Side-chain substitutions in a minibinder against a bacterial helix-turn-helix transcriptional regulator

The target, a helix-turn-helix transcriptional regulator: MKEKYYKLVTDFEFSEEEYIENIEIFIEVHFPIVLDEGYLSPEHFKTFCGLFMIPYTEIADEYYLFVLGDYAKAILDKRKALDYTQKKLAQELNISVVDIYKFESYLKYPTRKQYIKIKNIENF

The starting binder, 94 residues long: SPNRTAKEEEELIELLASNFLQIVEFQYGEVEEDGDDVKDAAEIISEFIKEELKENELPNESAKIIKGKLEGLIEERGYNIFKDSALKAIDESL

Computed backbone of the complex, before any changes:
């Protein structure tokens, strides 16, 4: 946990005491923390950035930028442009059709693995 | 899980009833009346409802309340082509 976020904090000139105290507060408020390939959920990432007063766009990778943007609209628009049903999109990506519905309805974030599948759709 | 307060349970009932109506509304807007699209949409609705009831570990009494609310809302909005499949999904989760 701490090791993954060490670089993020050290780039923003926190004192070691402020860093440790803020990490302890974050963990205490958000326990248990569920990681996706070793990364915070999108909600925890945004909360972490807020706690450390980091504009999230400074440290977000392409996945975080996607899911913290209007990802549901992006997926829906692309599916409609392909003239796919949700079932067809689910089949093409090997993602459950319920998950496709949940993404398009803002009920669930794609995982990082699912994002890679979505990103690789023609002209996405 | 059984760790919810009565207030939290009531809030969850309202949230799930709303989310179940939302998928019914969405699928209603996606289908053509020729049958094949309707069957696939009904299956998506059923799978969503069953998954949500299971994930939230909803007690049978609360699921029955959701069923009554959902039935009334579907009838009110005119989405009756999906009523039986949605309600059956709840019944199969009891």
């Amino acid at each position: 946990m701490k090791e993954k976020y060490y670089k993020l904090v050290t780039d923003f000139e926190f004192s070691e005491e402020e860093y440790i105290e803020n990490i302890e507060i974050f963990i205490e408020v958000h326990f248990p923390i569920v990681l996706d390939e070793g990364y915070l959920s999108p909600e925890h990432f945004k909360t972490f950035c807020g706690l450390f007063m980091i504009p999230y766009t400074e440290i977000a990778d392409e996945y975080y930028l996607f899911v913290l943007g209007d990802y549901a609209k992006a997926i829906l628009d692309k599916r409609k442009a392909l003239d796919y049903t949700q079932k067809k999109l689910a089949q093409e990506l090997n993602i459950s059709v319920v998950d496709i519905y949940k993404f398009e309805s803002y009920l669930k974030y794609p995982t990082r693995k699912q994002y890679i599948k979505i990103k690789n759709i023609e002209n996405f | 899980s059984p760790n919810r307060t009565a207030k939290e349970e009531e809030e969850l009932i309202e949230l799930l009833a709303s989310n179940f109506l939302q998928i019914v509304e969405f699928q209603y807007g996606e289908v053509e009346e020729d049958g094949d699209d309707v069957k696939d949409a009904a299956e998506i609705i059923s799978e969503f409802i069953k998954e949500e009831l299971k994930e939230n570990e909803l007690p049978n009494e609360s699921a029955k309340i959701i069923k009554g609310k959902l039935e009334g809302l579907i009838e009110e909005r005119g989405y009756n082509i999906f009523k039986d499949s949605a309600l059956k999904a709840i019944d199969e989760s009891l």

The site is mostly helical. The target presents positive charges at R79, K80, K87 and K102, negative ones at D99 and E104, polar groups at Q86 and S105, and a largely hydrophobic patch made of V97, V98, Y101 and the loop residue L107. The binder faces it with helices 1 and 2.

Every structure and binding outcome here is computed rather than measured. Each variant is made from the best design so far, initially the starting binder, and compared with it.

Does the I23Y variant lose affinity for the target?

Result: Yes, predicted affinity falls sharply. In binder helix 1, I23 rests against target Y101 and hydrogen bonds to it through the backbone. With tyrosine there is no reliable model of the complex, perhaps because the larger ring does not fit.

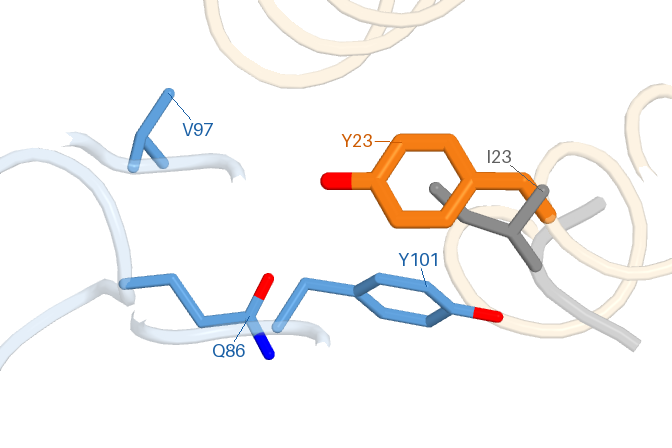
I23Y near target Q86, V97 and Y101, with the old side chain gray, the new one orange and target residues blue. Throughout, dashed lines are the polar contacts of just the one model drawn; the discussion ignores those that don't recur across predictions.

With E30Y, is binding to the target tightened or loosened?

Result: Greatly loosened, by the look of the prediction. Binder E30, in helix 1, forms salt bridges with target R79 and K80. The variant cannot be placed with confidence, plausibly because a neutral ring cannot supply the charge these basic residues pair with.

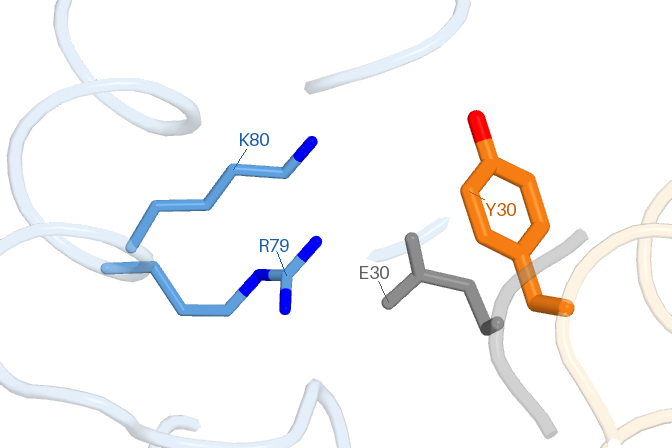
E30Y beside target R79 and K80.

Suppose you might order the Q22L variant. Does it bind better or worse than the best design so far?

Result: Much worse; predicted binding drops steeply. Binder Q22, in helix 1, only grazes target Y101. The leucine variant has no dependable binding arrangement, and so faint an original contact does not explain the loss.

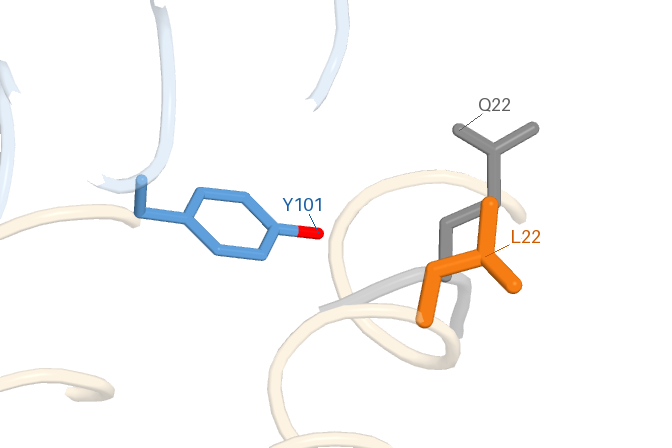
Q22L beside target Y101.

Would L58V help or hurt the interaction with the target?

Result: Help, and by a large predicted margin. Position 58 lies in a binder loop, where neither leucine nor valine keeps in contact with the target. The smaller, branched side chain might change how the loop settles behind the binding helices, but the contacts offer no explanation. L58V is carried forward.

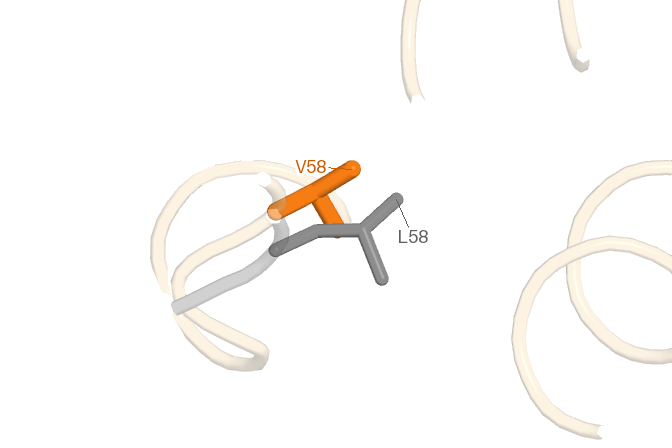
L58V, with no target residue close enough to draw.

Does the I23M variant lose affinity for the target?

Result: Yes, affinity is predicted to fall. Methionine still lies against target Y101, but the backbone hydrogen bond disappears. Binder Q27 also loses its hydrogen bond to target Q86, and binder E30 its salt bridge to target R79. These losses along helix 1 suggest that the longer side chain nudges the helix out of place.

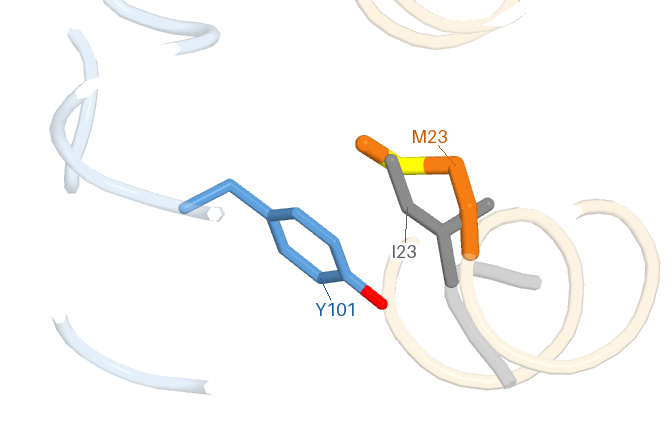
I23M beside target Y101.

With F26Y, is binding tightened or loosened?

Result: Loosened, according to the prediction. Binder F26, in helix 1, nestles against target Q86 and Y101. Tyrosine keeps that packing and adds hydrogen bonds to target R79, Q86 and E104. Extra hydrogen bonds need not pay: a hydroxyl must shed water to enter an interface, and that cost may outweigh the gain here.

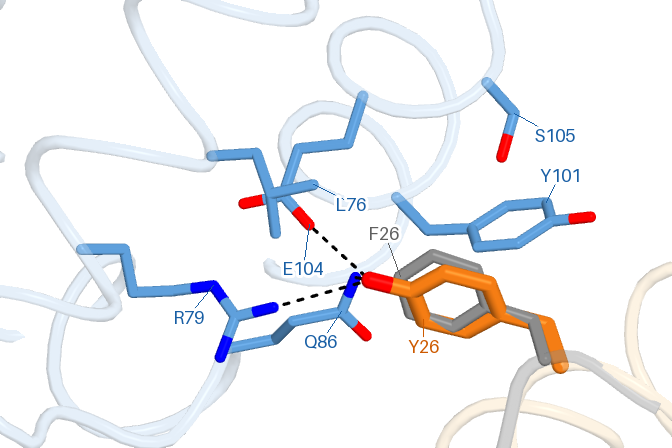
F26Y among target L76, R79, Q86, Y101, E104 and S105.

If you order A6P, should you expect better or worse binding?

Result: Neither, the prediction is about the same. Position 6 makes no lasting target contact before or after. Proline often disrupts helices, but it may be tolerated this near the beginning of binder helix 1. The substitution is not kept.

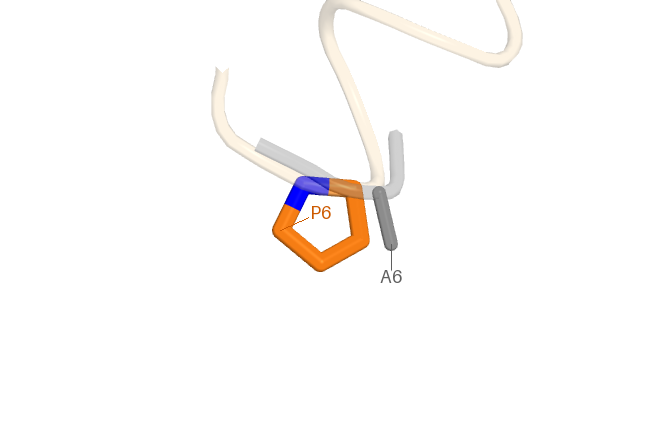
A6P, with no target residue near enough to show.

Would G68P help or hurt the interaction?

Result: Neither, really, as modelled. In binder helix 3, neither residue engages the target steadily. An unchanged binding prediction does not establish that a helical proline is harmless to folding. Glycine stays.

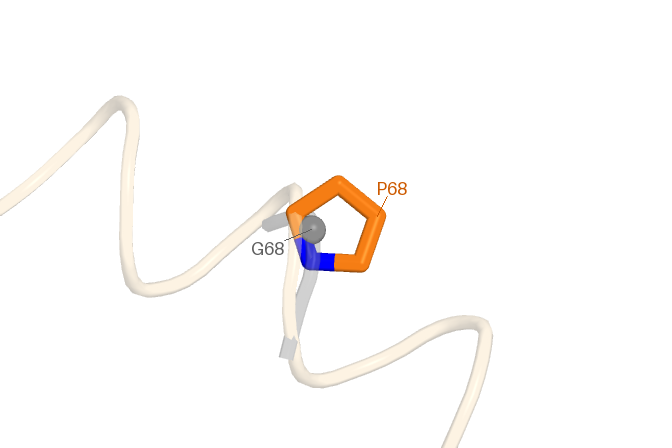
G68P, with no target residue within drawing distance.

Does the E52R variant lose affinity for the target?

Result: Yes, the predicted loss is large. Binder E52, in helix 2, forms a salt bridge with target K102, as do binder E51 and E55. The variant yields no trustworthy complex, probably because arginine turns an attraction into a repulsion.

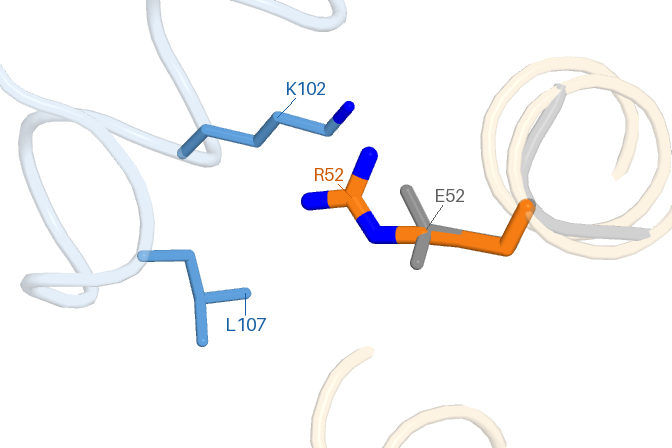
E52R laid onto the earlier design's pose, beside target K102 and L107.

With F48I, is binding tightened or loosened?

Result: Much loosened, the prediction suggests. From binder helix 2, F48 lies against target V98, Y101, K102 and L107. With isoleucine the binder's placement becomes uncertain. Hydrophobicity alone seems insufficient, since a short, branched side chain lacks the ring's reach and flat face.

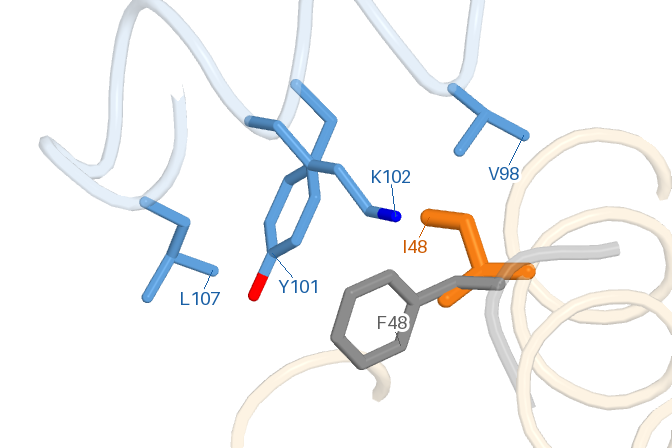
F48I among target V98, Y101, K102 and L107.

Say you are considering F48E. Does it bind better or worse than the best design so far?

Result: Far worse in the prediction. No convincing bound arrangement emerges. Glutamate removes the ring that spans the target's hydrophobic patch and would put a charge there, a cost that nearby target K102 apparently cannot offset.

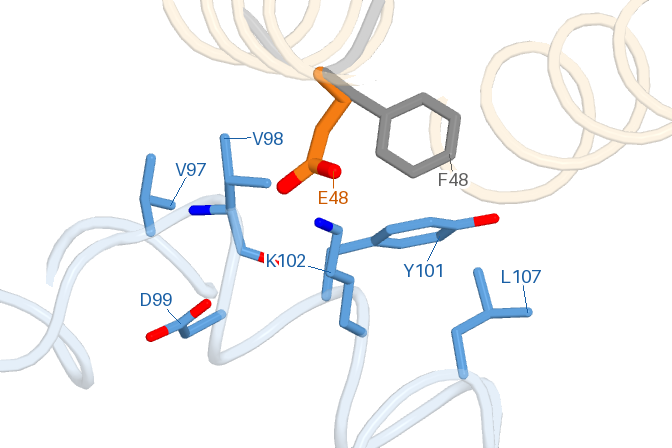
F48E laid onto the earlier design's pose, with target V97, V98, D99, Y101, K102 and L107.

Would I23A help or hurt the interaction?

Result: Help; predicted binding improves. Alanine preserves both the backbone hydrogen bond and the packing with target Y101, and binder I44 in helix 2 now reaches that ring too. Given how tyrosine and methionine fare, a reasonable inference is that a small residue at binder position 23 lets the ring settle between the helices. The best design so far becomes L58V+I23A.

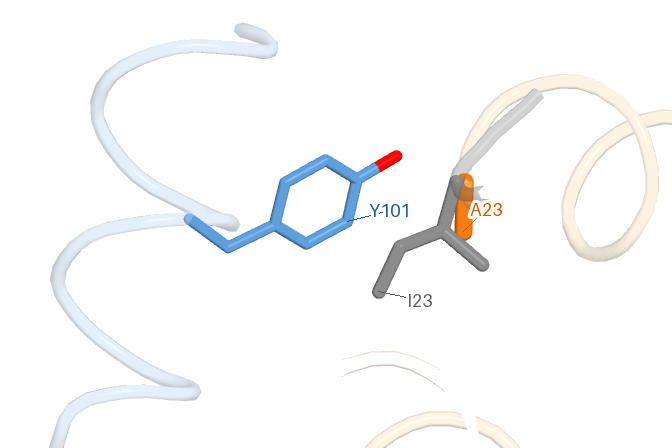
I23A beside target Y101.

Does the E51Q variant lose affinity for the target?

Result: No, predicted affinity is preserved. Binder E51, in helix 2, forms a salt bridge with target K102 but sits near the negative charge of target D99. Glutamine removes that repulsion and trades the salt bridge for a hydrogen bond to the same lysine. The effects may cancel, and the substitution is not kept.

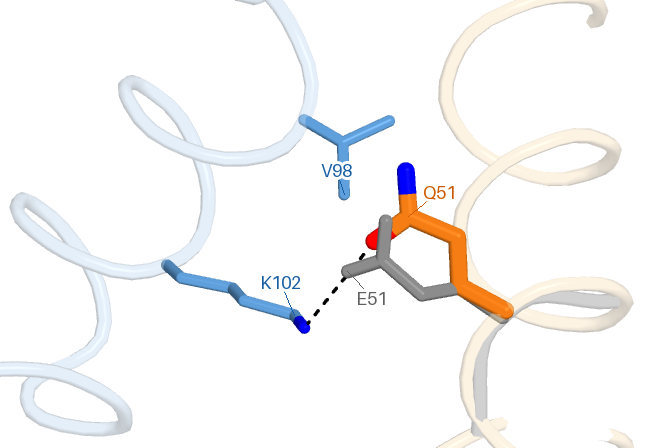
E51Q beside target V98 and K102.

With Q22M, is binding tightened or loosened?

Result: Seemingly neither, as computed. In the best design so far, binder Q22 brushes target Y101 and S105, whereas methionine brushes only the tyrosine. Little contact is at stake, and glutamine stays.

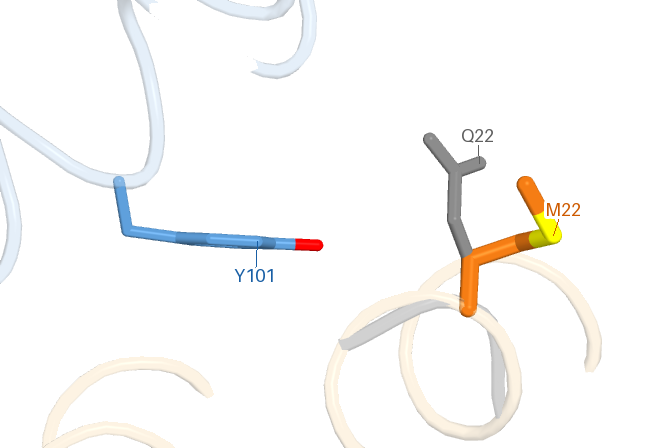
Q22M beside target Y101, with the old binder laid onto the new pose.

Would ordering I81E get you a better or a worse binder?

Result: Neither, expected binding is about the same. Position 81, in binder helix 4, has no persistent target contact with either side chain. Elsewhere, binder D34 gains a salt bridge with target K80 and binder D36 meets target T85, yet these additions bring no clear benefit. I81E is left behind.

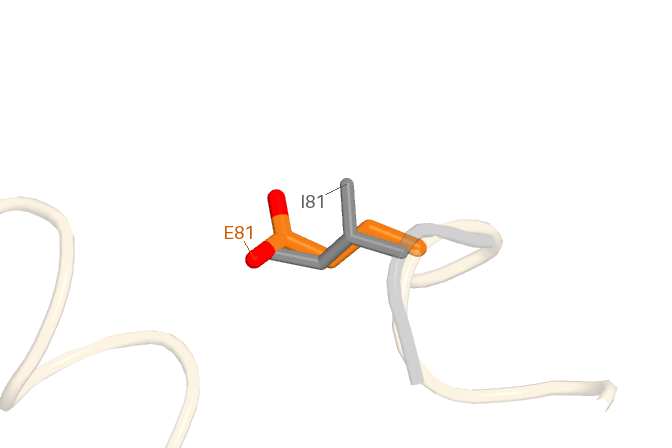
I81E, with no target residue close enough to appear.

Would Q22W help or hurt the interaction?

Result: Neither, really, in the model. Despite its bulk, tryptophan only skims target Y101, and glutamine's faint contact with target S105 goes. The position seems to offer room but little to grip, and the substitution is not kept.

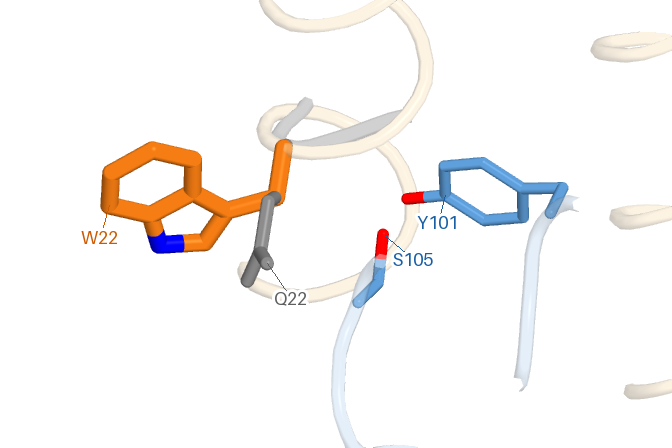
Q22W beside target Y101 and S105.

Does the Q22K variant lose affinity for the target?

Result: No, computed affinity holds. Lysine likewise keeps only a glancing contact with target Y101, and glutamine stays. The tolerance at binder position 22 contrasts with Q22L, but that variant lacks L58V+I23A, so the effect of leucine cannot be separated from that of its background.

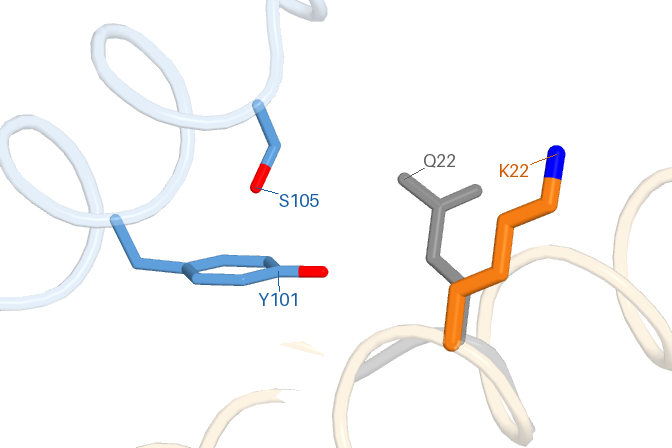
Q22K beside target Y101 and S105.

With E51I, is binding tightened or loosened?

Result: Seemingly neither, going by the prediction. Isoleucine gives up the salt bridge to target K102, escapes the like charge of target D99 and leans against target V98. This looks like another even trade, and it is not carried forward.

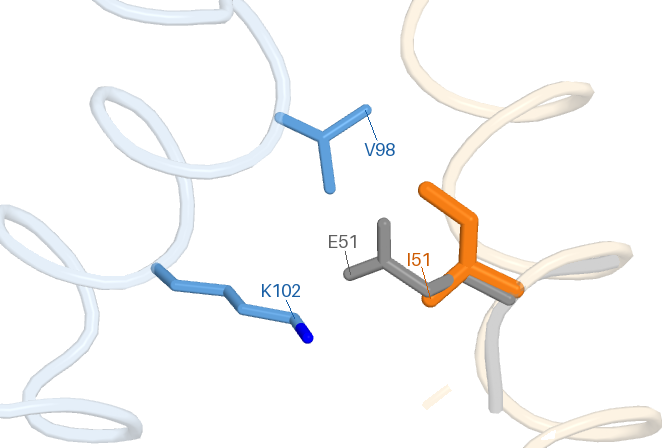
E51I beside target V98 and K102.

Suppose D40R is on your order form. Does it bind better or worse than the best design so far?

Result: Worse; predicted binding drops. Binder D40, in helix 2, both touches target K87 and forms a salt bridge with it. Arginine retains the packing but loses the bridge, which suggests that the charge pairing is what matters. Aspartate stays.

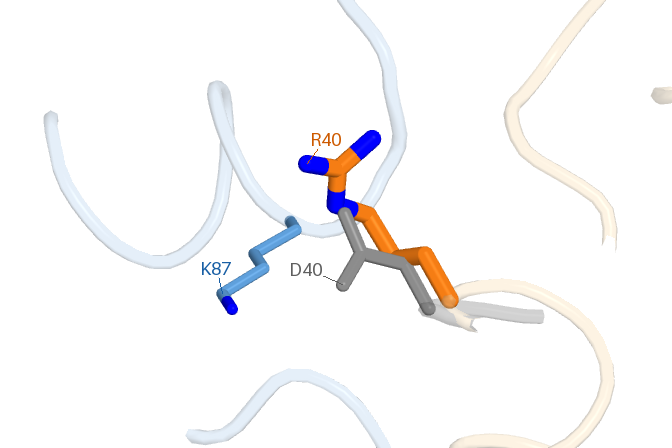
D40R beside target K87.

The best design overall is L58V+I23A, which has a confidently modelled interface and is predicted to bind far better than the start.

Its sequence: SPNRTAKEEEELIELLASNFLQAVEFQYGEVEEDGDDVKDAAEIISEFIKEELKENEVPNESAKIIKGKLEGLIEERGYNIFKDSALKAIDESL

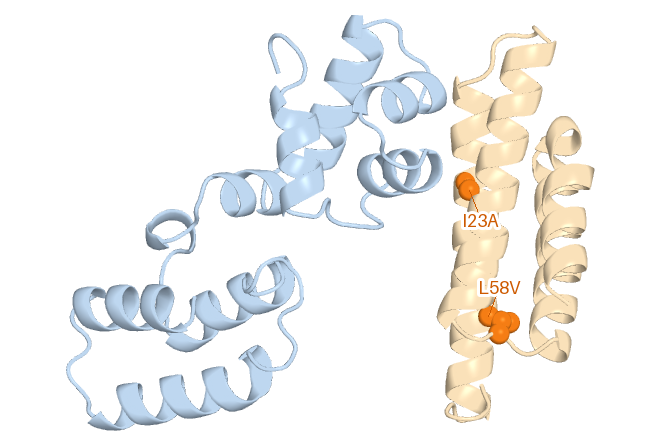
The whole final complex, with the target pale blue, the binder pale orange and the side chains changed by L58V+I23A as orange spheres.

For this target, the predictions favor a snug hydrophobic center around target Y101. The binder supplies it with a small alanine at 23, whose backbone hydrogen bonds to that tyrosine, phenylalanines at 26 and 48, and I44 against target V97 and Y101. Around the center, they favor acidic binder residues facing basic ones: E30 for target R79 and K80, D40 for target K87, and E52 for target K102. Binder Q27 and E55 add polar contacts, though they, like I44, are not varied here. Away from the interface, valine is favored over leucine at binder position 58.

The predictions argue against long or bulky side chains at binder position 23, a hydroxyl on the ring at 26, loss of the ring at 48, and removal or reversal of the negative charges at 30, 40 and 52. Binder position 51 accepts glutamine or isoleucine without predicted gain, and position 22 accepts methionine, tryptophan or lysine in the final design, although leucine there calls for caution.